# Fitting a nanobody to an ArsR family regulator

The target is a bacterial transcriptional regulator of the ArsR family. The binding site centres on a loop rich in prolines and charged residues, bordered by helix and strand positions.

Target sequence: MDQVEVFKALSNKTRLMILQWLKEPELHFPPQDRDMKEVGVCVGQIHCKAQLTQSTISEYLSILQRSGLIESTRIGQWTYYKRNEAACLEFKQLIETSI

Starting nanobody: EVQLVESGGGVVQPGGSLRLSCAASGFTISDYAMYWYRQAAGIERELIASITSDGQTRYVDSVKGRFTISRDNSENTMYLQMNSLRAEDTGLYYCATGLRIGGLLKNVWGQGTLVTVSS

The two are predicted to dock like this:
């Protein structure tokens, strides 16, 4: 885990909120075509909830993915994102023990 | 026209059983995850059960072991078997999905079927 990249990824209000929504996606998003816990939340739903441009949301998801905090699944033309729970646990433990 | 219609709600005593149906029209359910939500009075709808297109099921803890979600793609219908019903299961039950239409996701909800558990 690159600790600095994770802090940079979360140093934006919307990127932090996306990660929080993906922690309990069924509480934050309406039903979708694929199971949210299995494959994640489709990009269109994240874009709609965030109310920012599609290009901005795509960039934010890329930043979160490069930090390792989320992962993507592509099925056909559709892309879904979910939390990387192992990475998030590692980061939480880092905070508790080192910061 | 895309539509989901629930049926099978009613009044039962605690410990009783009901089977809910969700008939789909205007699309085929075979490619879609399907969901049951429940809404008690004054509370937001909550997801209680889901089933993937290939039949994998998930339940919230409060219904696990008592409710069984299933699908029959040949009848274009989803079901919820509810056993060992309790007073806290009282509410409107909705089926739902998200459809892929023209590159967009459209949420589709039924009108709901009322389940009342009372002695």
């Amino acid at each position: 885990m690159d600790q600095v990249e994770v802090f940079k990824a979360l140093s934006n209000k919307t990127r932090l909120m996306i990660l929080q929504w993906l922690k309990e996606p069924e509480l934050h998003f309406p039903p979708q075509d694929r199971d949210m816990k299995e494959v994640g939340v489709c990009v269109g739903q994240i874009h709609c909830k965030a109310q920012l441009t599609q290009s901005t949301i795509s960039e934010y998801l890329s930043i979160l993915q490069r930090s390792g905090l989320i992962e993507s699944t592509r099925i056909g033309q559709w892309t879904y994102y979910k939390r990387n729970e192992a990475a998030c646990l590692e980061f939480k433990q880092l905070i508790e023990t080192s910061i | 026209e895309v539509q989901l219609v629930e049926s099978g709600g009613g009044v039962v005593q605690p410990g009783g059983s009901l089977r809910l149906s969700c008939a789909a029209s205007g699309f085929t359910i075979s490619d879609y995850a399907m969901y049951w939500y429940r809404q008690a009075a004054g509370i937001e709808r909550e997801l209680i059960a889901s089933i993937t297109s290939d039949g994998q099921t998930r339940y919230v803890d409060s219904v696990k072991g008592r409710f069984t979600i299933s699908r029959d793609n040949s009848e274009n219908t989803m079901y919820l078997q509810m056993n060992s019903l309790r007073a806290e299961d009282t509410g409107l039950y909705y089926c739902a999905t998200g459809l892929r239409i023209g590159g967009l996701l459209k949420n589709v909800w039924g009108q709901g079927t009322l389940v009342t558990v009372s002695s």

All structures and binding effects described here are computed; none is measured. Numbering runs sequentially along each chain rather than following an antibody scheme. Each mutant is made from the current lead, the best design so far, and compared with it.

## CDR2 and the loop's acidic residues

Binder Thr52 rests against target Asp35. Is changing threonine 52 to isoleucine likely to harm binding?

Prediction: Yes, likely harmful. Isoleucine still meets Asp35, but binder Arg100 stops packing against target Asp33. A larger, greasier side chain may suit this acidic spot poorly.

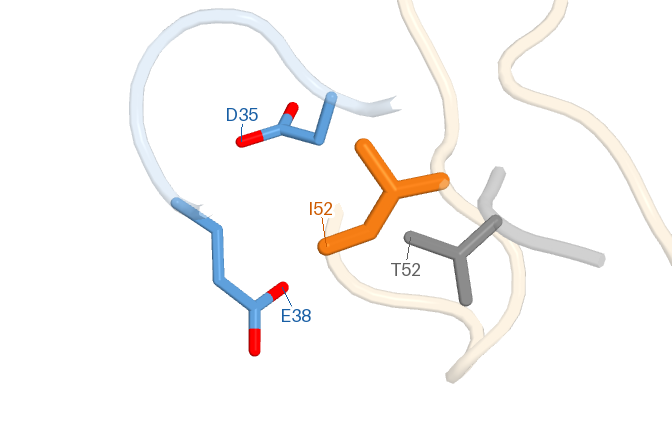
Threonine 52 to isoleucine, with the old side chain gray, the new one orange, and target Asp35 and Glu38 blue. These views use one predicted model apiece and draw its polar contacts as dashes; the description keeps to bonds found in a majority of the models.

Binder Asp54 has no consistent target contact. Does changing aspartate 54 to serine give a stronger or weaker binder?

Prediction: Neither, about on par, so the lead stays. Serine grazes target Glu38, while target Asp33 loses its backbone hydrogen bond with binder Gly98 and its packing with binder Arg100. Small gains and losses may cancel.

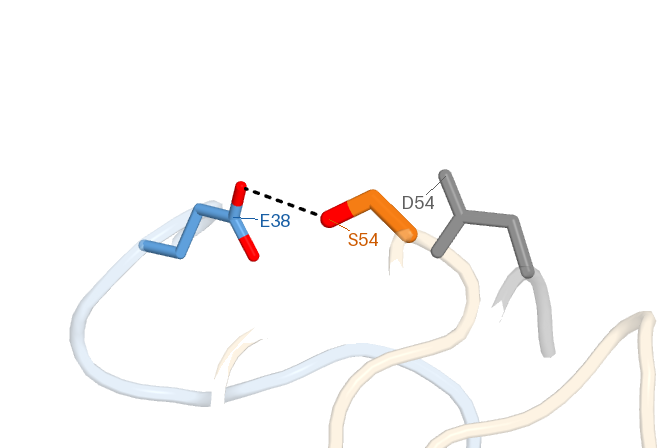
Aspartate 54 to serine, beside target Glu38.

## CDR3 along the loop

Binder Leu105 nestles against target Gln32, Asp33 and Gln45. Is the leucine 105 to threonine mutant a stronger binder than the current lead?

Prediction: No, much weaker. The nanobody can no longer be placed reliably on the target. Threonine is probably too short and polar to replace leucine's packing.

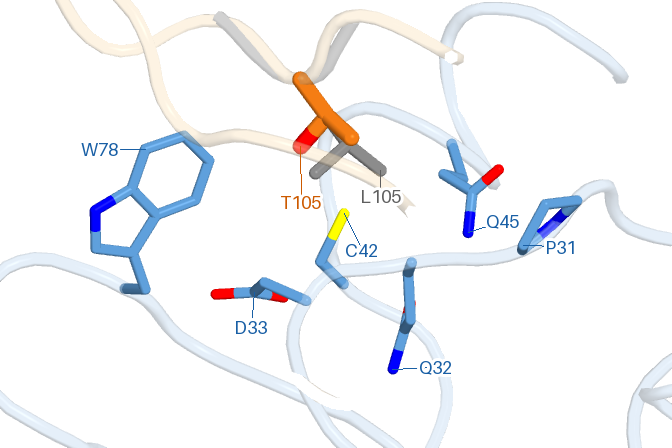
Leucine 105 to threonine, overlaid on the lead's pose near target Gln32, Asp33 and Gln45.

Binder Arg100 forms a salt bridge with target Asp33 and lies against Trp78, close to the target's like-charged Arg34. Does the arginine 100 to lysine mutant bind less or more avidly?

Prediction: Far less avidly, with no dependable binding geometry. Lysine keeps the charge, so arginine's flat, hydrogen-bonding guanidinium group seems to matter.

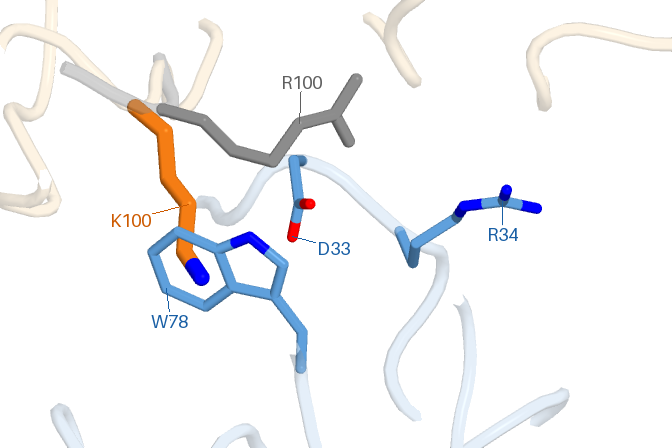
Arginine 100 to lysine, superimposed on the lead near target Asp33, Arg34 and Trp78.

Binder Asn107 touches target Pro30 and hydrogen-bonds to the backbone of target Pro31. Should changing asparagine 107 to tryptophan be avoided?

Prediction: Yes, binding drops sharply. The complex becomes uncertain, perhaps because the indole ring cannot fit beside the rigid prolines.

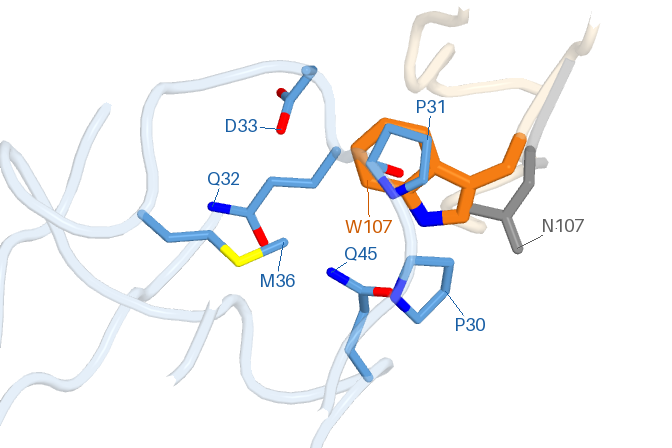
Asparagine 107 to tryptophan, overlaid on the lead near target Pro30 and Pro31.

Return to binder Arg100, the partner of target Asp33 and Trp78. Up, down or flat: where does changing arginine 100 to isoleucine send binding?

Prediction: Far down. No trustworthy pose emerges. Isoleucine cannot form the salt bridge and probably lacks the reach to Trp78.

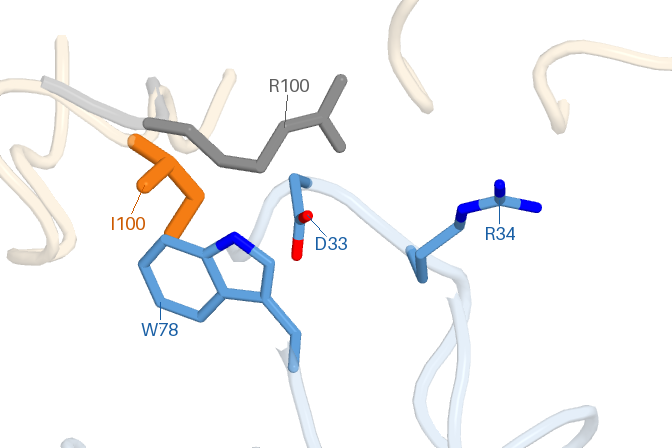
Arginine 100 to isoleucine, placed on the lead's pose near target Asp33, Arg34 and Trp78.

Binder Gly98 shares a backbone hydrogen bond with target Asp33. Is changing glycine 98 to alanine likely to harm binding?

Prediction: Yes, likely very harmful, leaving the binding mode unresolved. Even a methyl group may crowd this close approach, or CDR3 may need glycine's backbone freedom.

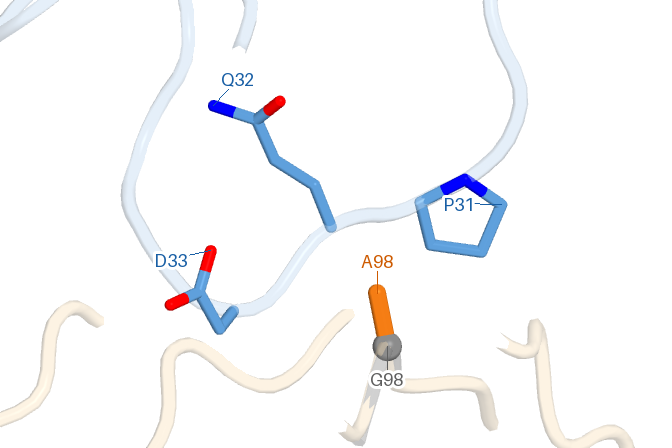
Glycine 98 to alanine, overlaid on the lead near target Pro31, Gln32 and Asp33.

## Around target Asp35 and Pro31

The lead is still the starting design, with its Thr52 against target Asp35. Is the threonine 52 to serine mutant a stronger or weaker binder?

Prediction: Stronger, and it becomes the current lead. Serine keeps the Asp35 contact. Binder Tyr35 gains packing with target Glu26 and Met36, and binder Ser50 hydrogen-bonds to Glu26, although binder Arg100 loses its packing with target Asp33. Removing a methyl group may let this face settle closer.

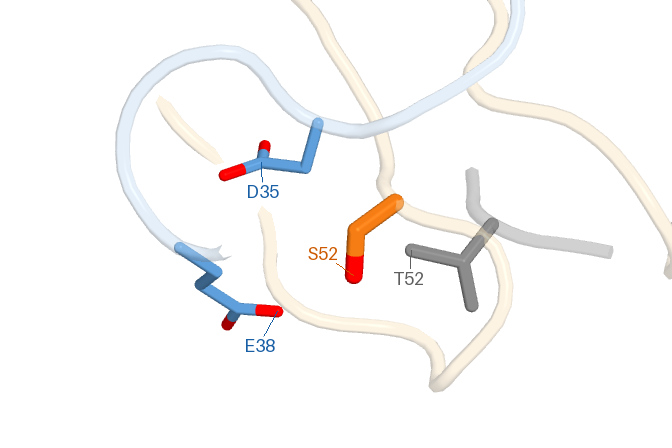
Threonine 52 to serine, beside target Asp35 and Glu38.

In this lead, binder Asn107 still hydrogen-bonds to the backbone of target Pro31. Does changing asparagine 107 to valine give a stronger binder?

Prediction: Yes, stronger, and the change is carried forward. Valine trades the hydrogen bond for packing against Pro31. A compact hydrophobic group plausibly complements proline's nonpolar ring.

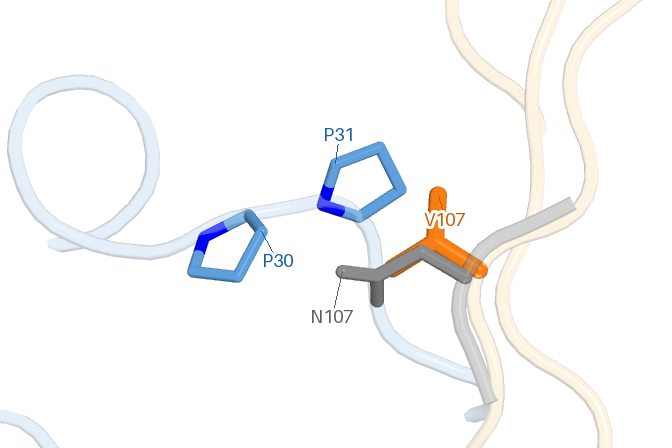
Asparagine 107 to valine, beside target Pro30 and Pro31.

## CDR3 near target Gln45 and Trp78

Binder Leu105 still contacts target Gln32, Asp33 and Gln45. Does the leucine 105 to tyrosine mutant bind less or more avidly than the current lead?

Prediction: Much less avidly. No convincing arrangement is found, which suggests that the aromatic ring is too bulky or rigid for leucine's niche.

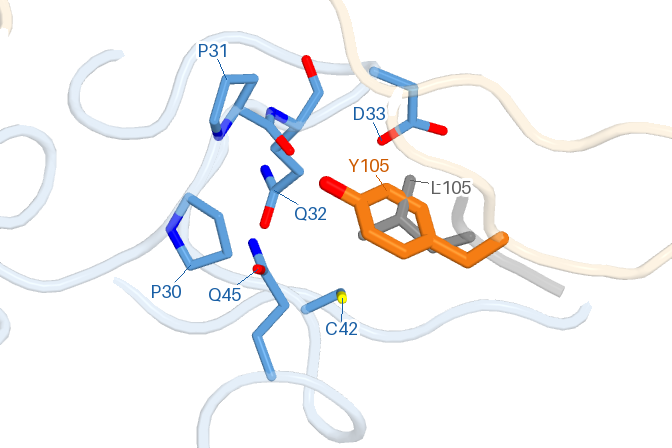
Leucine 105 to tyrosine, superimposed on the lead near target Gln32, Asp33 and Gln45.

With those same three target contacts in mind, should changing leucine 105 to valine be avoided?

Prediction: Yes, binding drops. Valine reaches only target Gln32. Binder Arg100 regains packing with target Asp33, but binder Ala33 loses its backbone bond to that residue, and binder Tyr35 lets go of target Gln32 and Met36. Hydrophobicity without leucine's length appears insufficient.

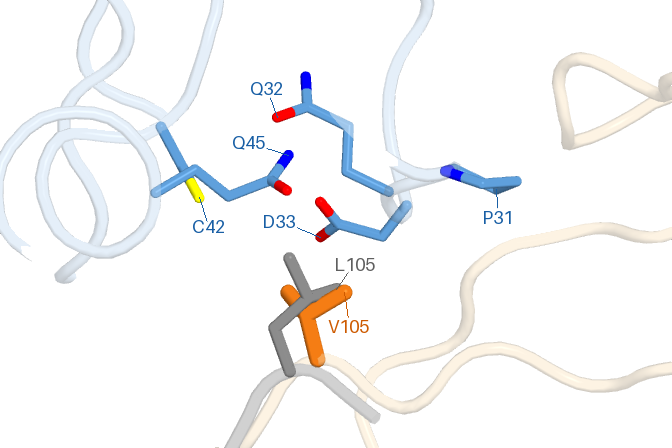
Leucine 105 to valine, beside target Gln32, Asp33 and Gln45.

Binder Gly103 only brushes target Trp78. Up, down or flat: how does changing glycine 103 to phenylalanine affect binding?

Prediction: Down. The ring meets target Gln77, and binder Leu105 and Arg100 gain packing. However, Arg100 nears the positive target Arg34, and binder Arg58 loses its salt bridge to target Glu26. These electrostatic costs may outweigh the added contact.

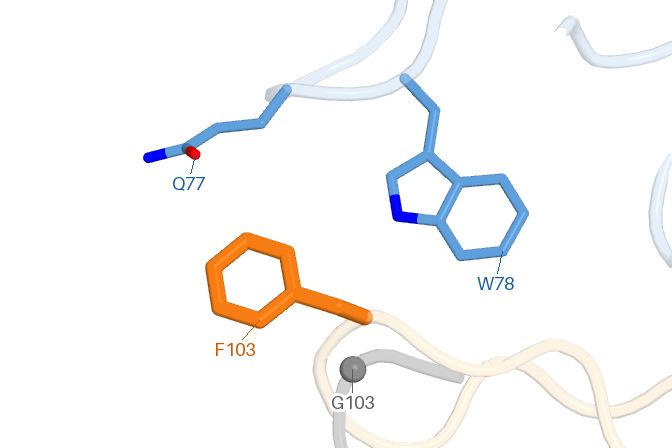
Glycine 103 to phenylalanine, beside target Gln77 and Trp78.

## The acidic stretch from target Glu26 to Glu38

Binder Ser52 now touches target Asp35 and hydrogen-bonds to target Glu38. Is the serine 52 to tyrosine mutant a stronger or weaker binder?

Prediction: Weaker. Tyrosine hydrogen-bonds to target Glu26 and lies against Asp35 and Lys37, but gives up Glu38. The bonds from binder Ala33 and Tyr35 to the target backbone also vanish, so the ring may wedge the loop away.

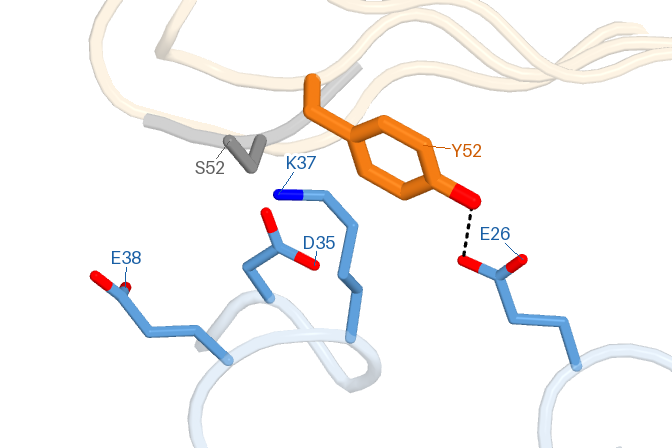
Serine 52 to tyrosine, among target Glu26, Asp35, Lys37 and Glu38.

Binder Gly98 pairs with the backbone of target Asp33 in this lead too. Is changing glycine 98 to asparagine likely to harm binding?

Prediction: Yes, likely severely. As with alanine, the nanobody's placement becomes unreliable, suggesting little tolerance for a side chain here.

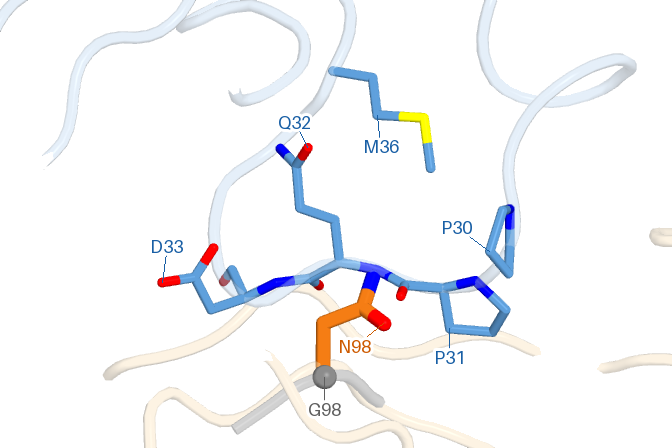
Glycine 98 to asparagine, overlaid on the lead near target Pro31, Gln32 and Asp33.

Binder Ser50 hydrogen-bonds to target Glu26. Is the serine 50 to tyrosine mutant a stronger binder than the current lead?

Prediction: No, far weaker. Tyrosine keeps a hydrogen bond to Glu26 and adds packing, yet binder Ala33 and Tyr35 lose their bonds to the target backbone, and Tyr35 leaves target Met36. Bulk again seems to displace the loop.

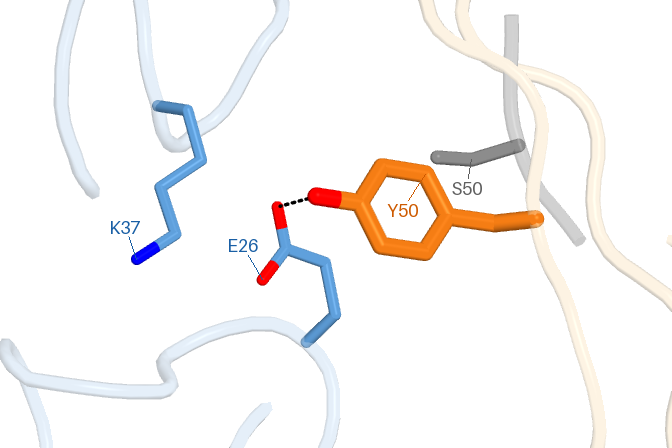
Serine 50 to tyrosine, beside target Glu26 and Lys37.

Binder Asp54 now sits near target Glu38, which is also negative. Does changing aspartate 54 to serine make this lead bind less or more avidly?

Prediction: More avidly, and the change is kept. Serine hydrogen-bonds to Glu38, and the backbone of binder Asp31 gains a hydrogen bond to target Arg34. The same change was neutral earlier, probably because there was then little repulsion to relieve.

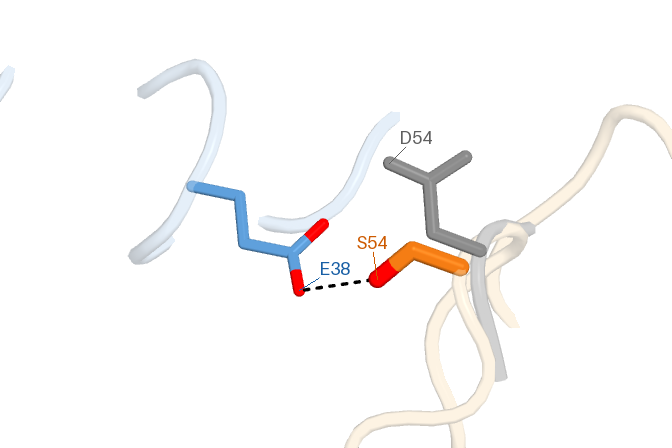
Aspartate 54 to serine, next to target Glu38.

## The whole interface

The best design overall combines threonine 52 to serine, asparagine 107 to valine and aspartate 54 to serine. It is predicted to bind far better than the start, with a confidently modelled interface.

Final nanobody: EVQLVESGGGVVQPGGSLRLSCAASGFTISDYAMYWYRQAAGIERELIASISSSGQTRYVDSVKGRFTISRDNSENTMYLQMNSLRAEDTGLYYCATGLRIGGLLKVVWGQGTLVTVSS

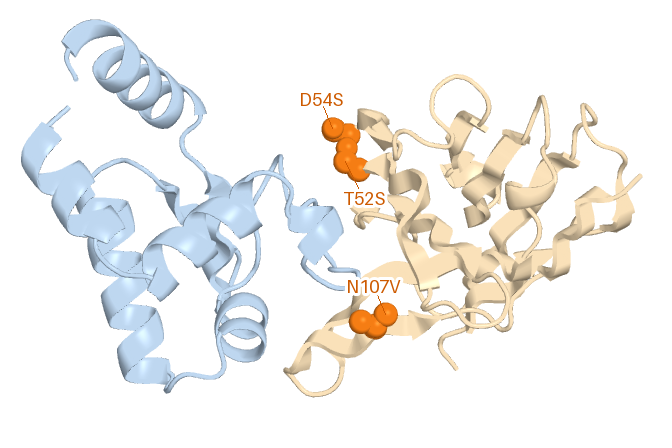
The final complex, with the target pale blue, the binder pale orange, and side chains that differ from the start as orange spheres.

In CDR2, the predictions favor small hydroxyl side chains: serines at 50, 52 and 54 hydrogen-bond to target Glu26 and Glu38. In CDR3, they favor glycine at 98, arginine at 100 to engage target Asp33, Trp78 and Tyr80, leucine at 105 to span target Gln32, Asp33 and Gln45, and compact, nonpolar valine at 107 against target Pro31.

Several untested positions also support the modelled interface. Binder Tyr35, Tyr37, Ala96 and Trp109 surround target Pro31, binder Ala33 pairs with the loop's backbone, and binder Arg58 forms salt bridges with target Glu26 and Asp35.

The predictions disfavor aromatic bulk at binder positions 50, 52, 103, 105 and 107, shorter side chains at 100 and 105, and a negative charge close to target Glu38. Preserving the hydrogen bonds from binder Ala33 and Tyr35 to the loop's backbone appears to be worth more than adding side-chain contacts.